The target was an SRPBCC family protein from Azospirillum.

Target sequence: MKAMLGVSALGALMVAATAPAMALEVREQATIKAPIEQVWKQIAPFCAIADWHPAVEGCTLRKTGGMQERDLALKGGGAIQERLVSVSAGKHRLRYTLLNGPLPVKNYSSTIRLGAVDARTTRVTWSSSFEASGASDAEARKTIAGIYTSGFEGLRKRLDSAQ

Starting nanobody, numbered sequentially along its chain: QVKLQESGGGLVQPGGSLRLSCASSVPVSKFIEMGWYRQAPGKQRELVAGINLFGYKNYADSVKGRFTISRDDAKNTVFLQMNSLTTEDTAVYYCNAKRLRGGEEYDYWGQGTQVTVSS

Backbone model:
Amino acid sequence: MKAMLGVSALGALMVAATAPAMALEVREQATIKAPIEQVWKQIAPFCAIADWHPAVEGCTLRKTGGMQERDLALKGGGAIQERLVSVSAGKHRLRYTLLNGPLPVKNYSSTIRLGAVDARTTRVTWSSSFEASGASDAEARKTIAGIYTSGFEGLRKRLDSAQ
Amino acid sequence: QVKLQESGGGLVQPGGSLRLSCASSVPVSKFIEMGWYRQAPGKQRELVAGINLFGYKNYADSVKGRFTISRDDAKNTVFLQMNSLTTEDTAVYYCNAKRLRGGEEYDYWGQGTQVTVSS
Repeated sequence: MKAMLGVSALGALMVAATAPAMALEVREQATIKAPIEQVWKQIAPFCAIADWHPAVEGCTLRKTGGMQERDLALKGGGAIQERLVSVSAGKHRLRYTLLNGPLPVKNYSSTIRLGAVDARTTRVTWSSSFEASGASDAEARKTIAGIYTSGFEGLRKRLDSAQ
Repeated sequence: QVKLQESGGGLVQPGGSLRLSCASSVPVSKFIEMGWYRQAPGKQRELVAGINLFGYKNYADSVKGRFTISRDDAKNTVFLQMNSLTTEDTAVYYCNAKRLRGGEEYDYWGQGTQVTVSS
């Protein structure tokens, strides 16, 4: 009689590895036919976005714990709350984070930075990092990019001297 | 040259579901708002559901809880999921999109897709 040794199959405990969430990046650029200081004057006030972004209906400033925040009212309904991180007039750079809103993202931070192309032309770079939330990565990227390119169209309308 | 093409309409029994699609010839992220309107015979066109550039959704009271609007920017498509349909939902459904060009707002409309809810 040959005894069959049963090899017990090791039960593989499926331990879900907690992978770090992959940060997405969006970077959009446009040129504005205006001197850098004129463009900066339009962008640097935190609520000025309501004057130049065509999809923003209104903006209210608020302070929370010494931190400057803005509440954006949106065309078509809804609101966005954002917190100012830093403003550097010398670097022509504005940084902010998202606190709340309908955007399909979380952990969103963003930078608007200007560079002079020449004395009459400014390059605007609008960039961010975030994770997708309630949408695919591709969908979240395109939503954010569309917000930025729509904003650039509004900036050109306000600032391009050749209109 | 903006074209909106609806699909997914048809005949369905009361209590049934349909999913409408609106394909755009340009990226949907170029629109500040998109939505679905409907028109029953002899009635005015009415808003059913809208979604703005930022993802905020709104609905007519008559469809809240039954209909869901969504957009997929990677597919350049807006969807309307319609559940728990009744005969009162029978209409031609139109896709609408609003775009800013040169600071002026333009409306674009699809040709419509028929939804008929009947026993």

All structures and binding effects described here were computed by a model, and none was measured.

The first candidate carried K98R in CDR3, where the lysine had no lasting contact with the target. Predicted binding was essentially unchanged, and the starting design remained the reference. The arginine found no partner either, as might be expected of a swap that kept the charge away from the interface.

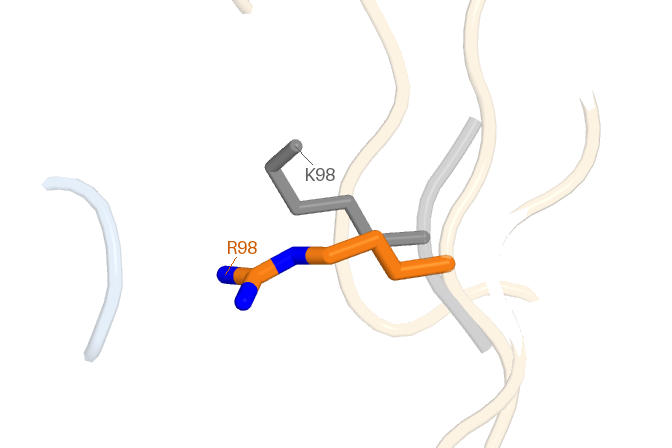
K98R is shown with no target residue near enough to draw; close-ups color the old side chain gray, the new one orange and the target blue. These views use one predicted model apiece and draw its polar contacts as dashes; some don't hold up in repeat predictions, and the text doesn't count them.

N52S+F54Y altered CDR2. N52 had hydrogen-bonded to the backbone of target K75 and G77, while F54 lay against target A55, L74, I80, L103 and I147. The pair was computed to be highly unfavorable, and the binder could not be placed reliably. Serine may have been too short for the hydrogen bonds, or the tyrosine hydroxyl may have been costly to bury among nonpolar residues.

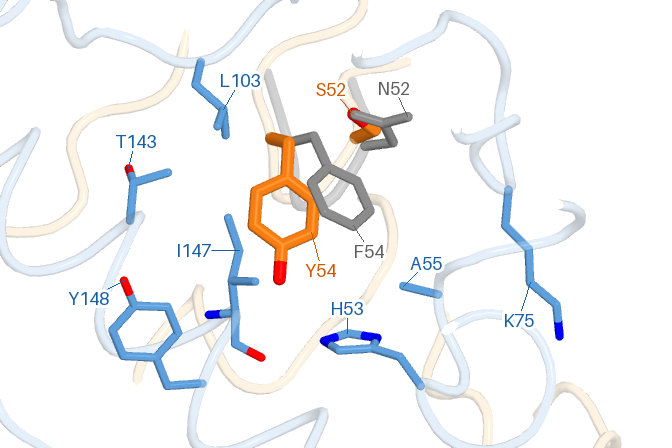
N52S+F54Y is overlaid on the earlier pose, near target A55, K75, L103 and I147.

E105L replaced a CDR3 glutamate that had no persistent target contact. It was predicted to impair binding severely and left no dependable pose. The contacts did not explain this, although an effect on the loop's shape was possible.

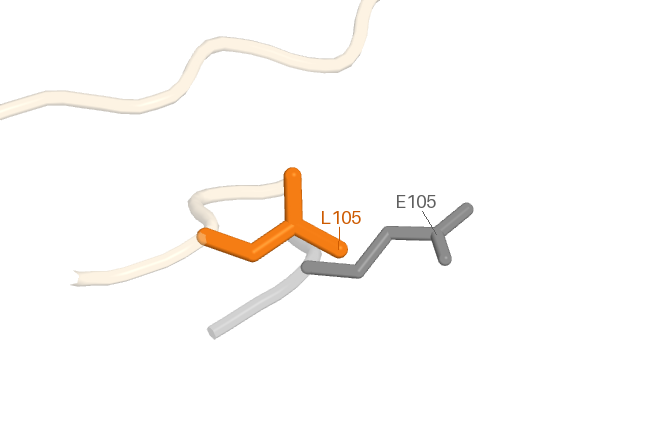
E105L is shown with no target residue within drawing range.

L53N+G103A combined a CDR2 edit at a leucine touching target I147 with a CDR3 edit at a glycine grazing target K157. The modelled interaction got much weaker, and its geometry became uncertain. A polar amide could have spoiled the hydrophobic contact, or alanine could have restricted a turn that needed glycine's flexibility.

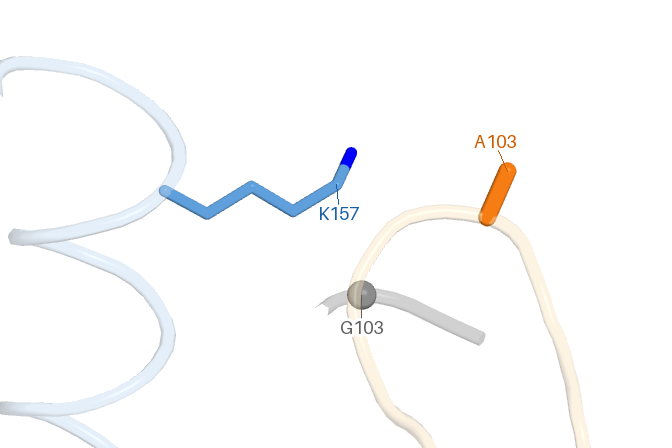
G103A is overlaid on the earlier pose beside target K157.

L100D changed the CDR3 residue resting on target P54. This edit was expected to help, and the candidate became the reference. The aspartate still touched P54, while binder I32 gained contact with target A55 and binder R99 formed a salt bridge with target E153. Framework D73 lost its hydrogen bonds to target T143. The gain may therefore have come from a resettling of the loops.

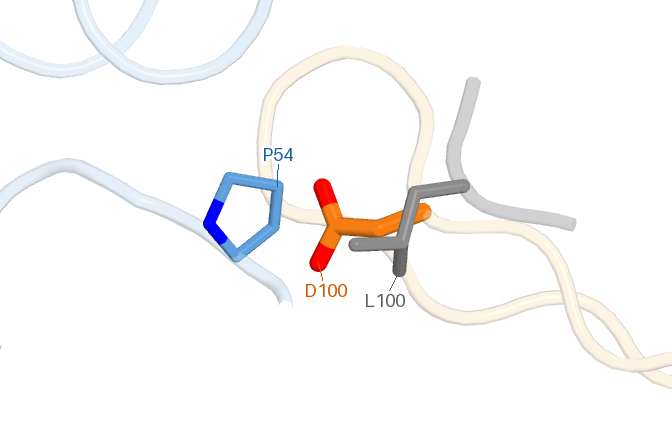
L100D is shown beside target P54.

I32L+L53F edited CDR1 and CDR2 residues that touched target A55 and I147, respectively. The model predicted that it would impair binding greatly, and gave no trustworthy pose. Both replacements were hydrophobic, so shape was the likelier problem, whether leucine's different branching or the bulk of the ring.

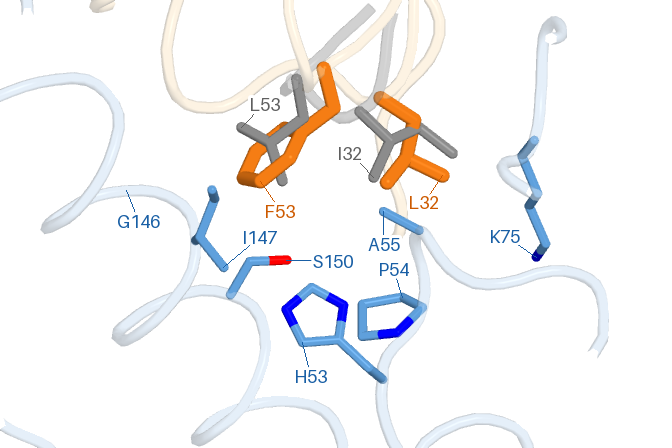
I32L+L53F is shown near target P54, A55, I147 and S150.

L53N+N58G edited two CDR2 residues: the leucine against target I147 and an asparagine hydrogen-bonded to the backbone of target G76. It was expected to hurt badly, with no clear binding arrangement emerging. Both candidates containing L53N had now fared poorly, casting suspicion on a polar residue there, though neither isolated it.

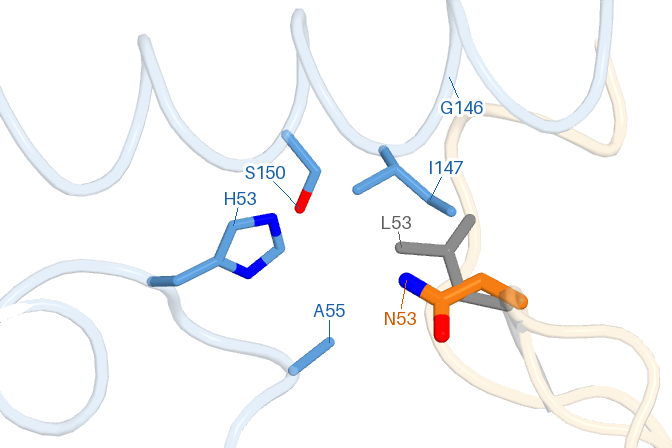
L53N is overlaid on the earlier pose near target A55, I147 and S150.

In E33K+G55L, the original CDR1 glutamate only brushed target G76 in the reference, and the CDR2 glycine only brushed target P102. The modelled interaction got stronger, so both edits entered the reference. K33 lay along target K75 and G76, and L55 reached target P104 and T143. Leucine plausibly covered surface that glycine had left bare, but the charge reversal at position 33 could also have contributed.

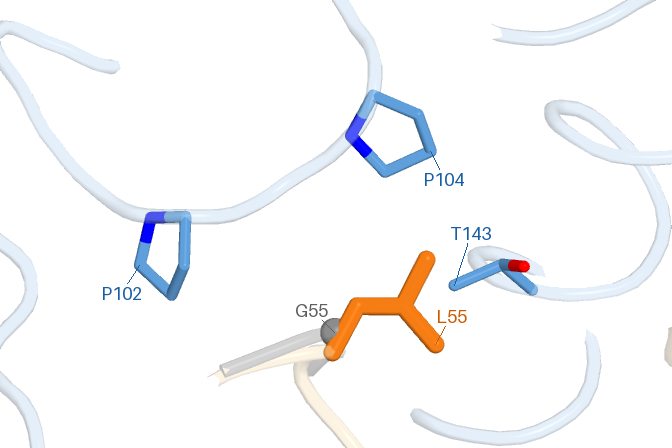
G55L is shown with target P102, P104 and T143.

L53S shortened the CDR2 leucine, which by then contacted both target A55 and I147. On its own, this edit was computed to be unfavorable. Serine made only glancing contact with those residues and target T143, suggesting that the site needed enough nonpolar bulk to fill it.

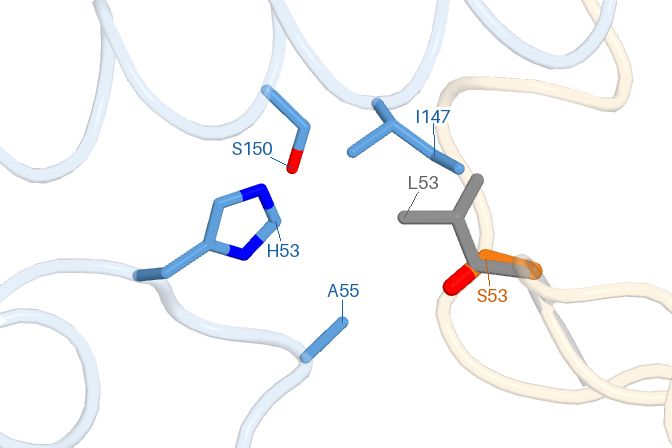
L53S is shown near target H53, A55, I147 and S150.

K33L replaced the CDR1 lysine lying along target K75 and G76. The predicted effect on binding was neutral, and the reference was retained. Leucine touched both residues only lightly, and binder I32 gained target P54. Three salt bridges present in the reference disappeared: those from binder K30 and R99 to target E153, and from binder D100 to target K75. Apparently neither the lysine nor these bridges were essential.

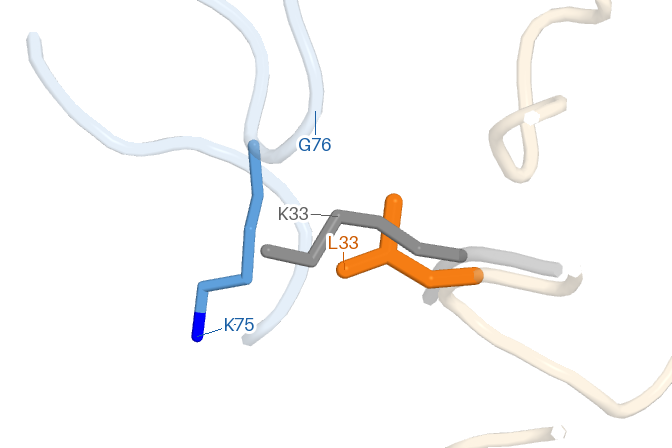
K33L is shown beside target K75 and G76.

D100L+E105L made two CDR3 acids hydrophobic. D100 had touched target P54 and paired with target K75, whereas E105 had no stable partner. The combination was predicted to impair binding sharply. L100 kept only the P54 contact and L105 made none, while binder I32 lost target A55 and both bridges to target E153 broke. Either edit could have been responsible, since leucine had already been the poorer choice at each position.

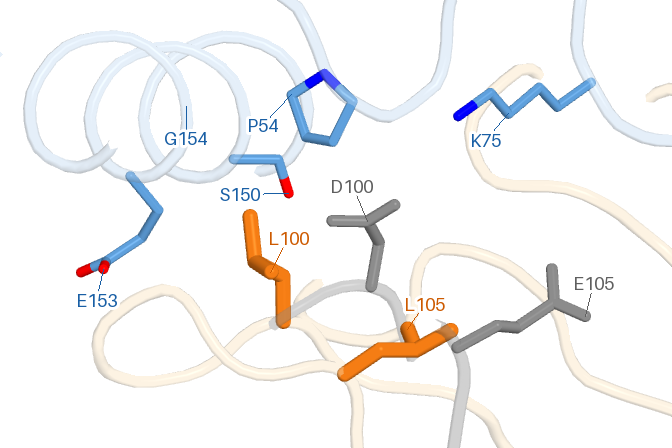
D100L+E105L is shown with target P54, K75 and E153.

S29H+D100S changed a CDR1 serine touching target G146, along with the aspartate that met target P54 and K75. Here the modelled interaction got weaker. H29 kept G146 and S100 kept P54. Binder E105 took over the bridge to target K75, and binder K30 lost target E153. Position 100 may have preferred an acid, but the larger histidine could not be excluded as the cause.

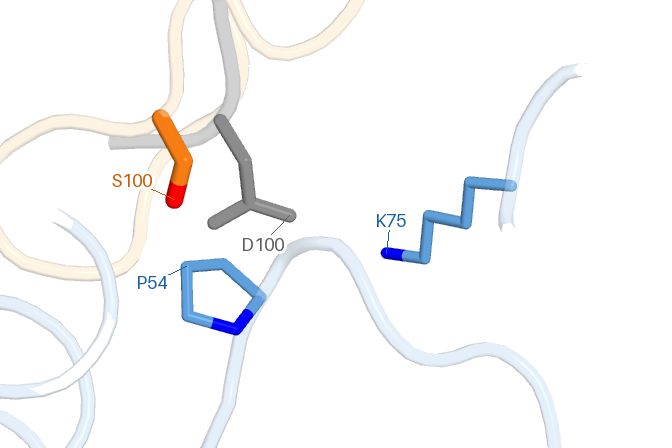
D100S is shown beside target P54 and K75.

L55F+Y56L moved an aromatic ring one position along CDR2. L55 had contacted target P104 and T143, and Y56 had covered target G77, G78 and P102. The exchange was expected to hurt considerably, and no convincing complex was obtained. Phenylalanine may have crowded its site, or leucine may have matched the glycine-rich surface less well than a flat ring.

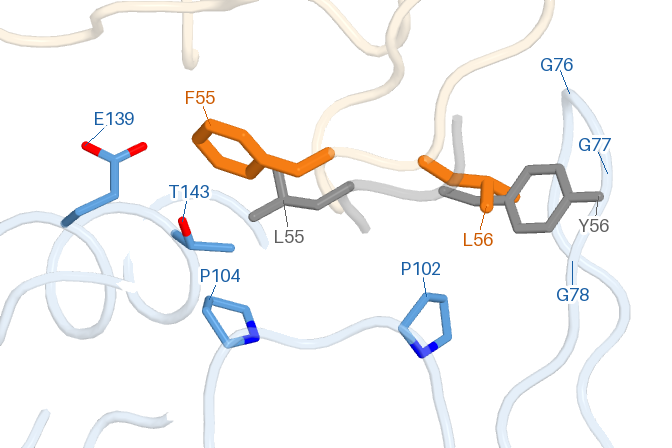
L55F+Y56L is shown near target G77, G78, P102, P104 and T143.

F54N+Y56T replaced both CDR2 aromatics, one seated in the hydrophobic patch around target L74, I80 and L103, the other over target G77, G78 and P102. This candidate was computed to be strongly unfavorable, and it adopted a different pose. N54 hydrogen-bonded to the backbone of target K33 and L159 and touched target A34, L159 and S161, while T56 grazed S161. Together, the rings had probably anchored the original pose.

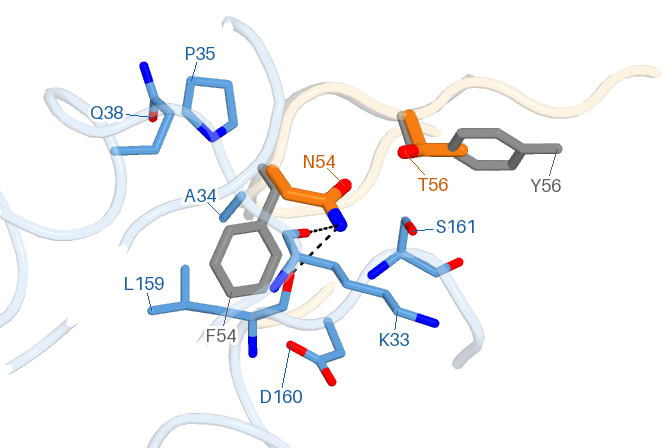
F54N+Y56T is shown with the old binder overlaid on the new pose, near target K33, A34, L159 and S161.

K33L+E105A paired the CDR1 edit beside target K75 and G76 with another replacement of the noncontacting CDR3 glutamate. It was expected neither to help nor to hurt appreciably, and was not kept. L33 touched G76, A105 had no regular contact, and the bridges from binder K30 and D100 were lost. Because alanine was tolerated here, loss of charge alone seemed a poor explanation for the E105L result.

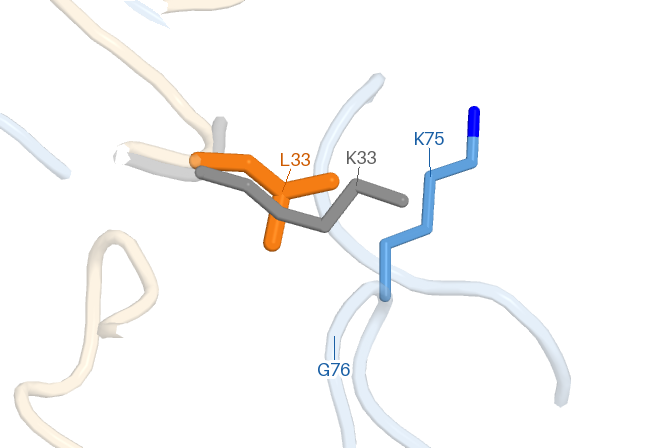
K33L is shown with target K75 and G76.

K30S+K33L removed two CDR1 lysines, the first paired with target E153 and the second lying along target K75 and G76. The pair was predicted to improve binding and became the reference. S30 lightly touched target S150, and L33 skimmed K75 and G76. Binder I32 gained target P54, and the backbone of binder G102 hydrogen-bonded to target E153, while the R99 and D100 bridges vanished. Since K33L alone had been neutral, the benefit probably came from K30S or from the combination, perhaps by freeing E153 for the CDR3 backbone.

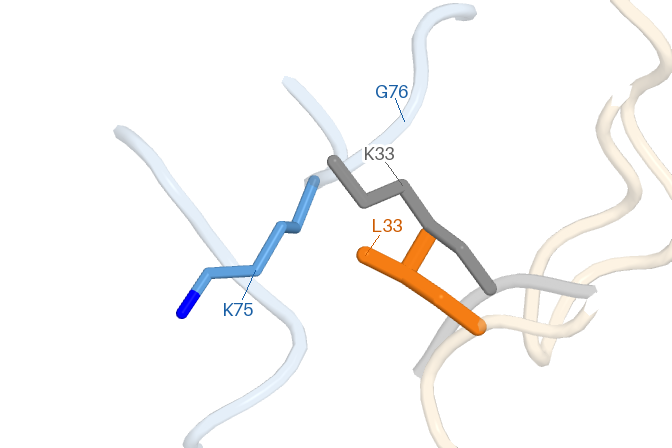
K33L is shown next to target K75 and G76.

That candidate was the best overall. It differed from the start by K30S+E33L+G55L+L100D, had a confidently modelled interface, and was predicted to bind far better.

Final sequence: QVKLQESGGGLVQPGGSLRLSCASSVPVSSFILMGWYRQAPGKQRELVAGINLFLYKNYADSVKGRFTISRDDAKNTVFLQMNSLTTEDTAVYYCNAKRDRGGEEYDYWGQGTQVTVSS

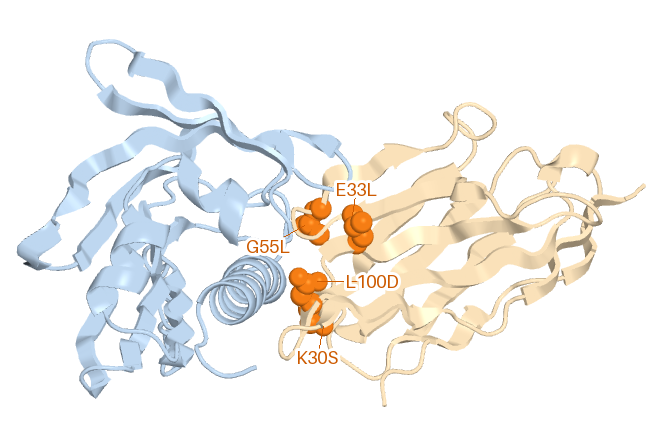
The final complex is shown with the target pale blue, the binder pale orange and the side chains that differ from the start as orange spheres.

For this target, the predictions favored an interface built around CDR2. Binder N52 offered hydrogen bonds to the backbone of target K75 and G77, L53 supplied aliphatic bulk against target A55 and I147, and F54 filled the main hydrophobic patch. L55 extended the nonpolar contact to target P104 and T143, and Y56 laid a ring over target G77, G78 and P102. At the edges, the preferred design had isoleucine at binder position 32, aspartate at 100 and a small polar residue at 30, with the G102 backbone meeting target E153. Position 33 accepted lysine or leucine, and salt bridges were an unreliable guide to predicted strength.

The predictions argued against serine at binder position 53 and leucine at 105. They also discouraged replacing the CDR2 aromatics or putting rings at 53 or 55, although that evidence came only from paired edits.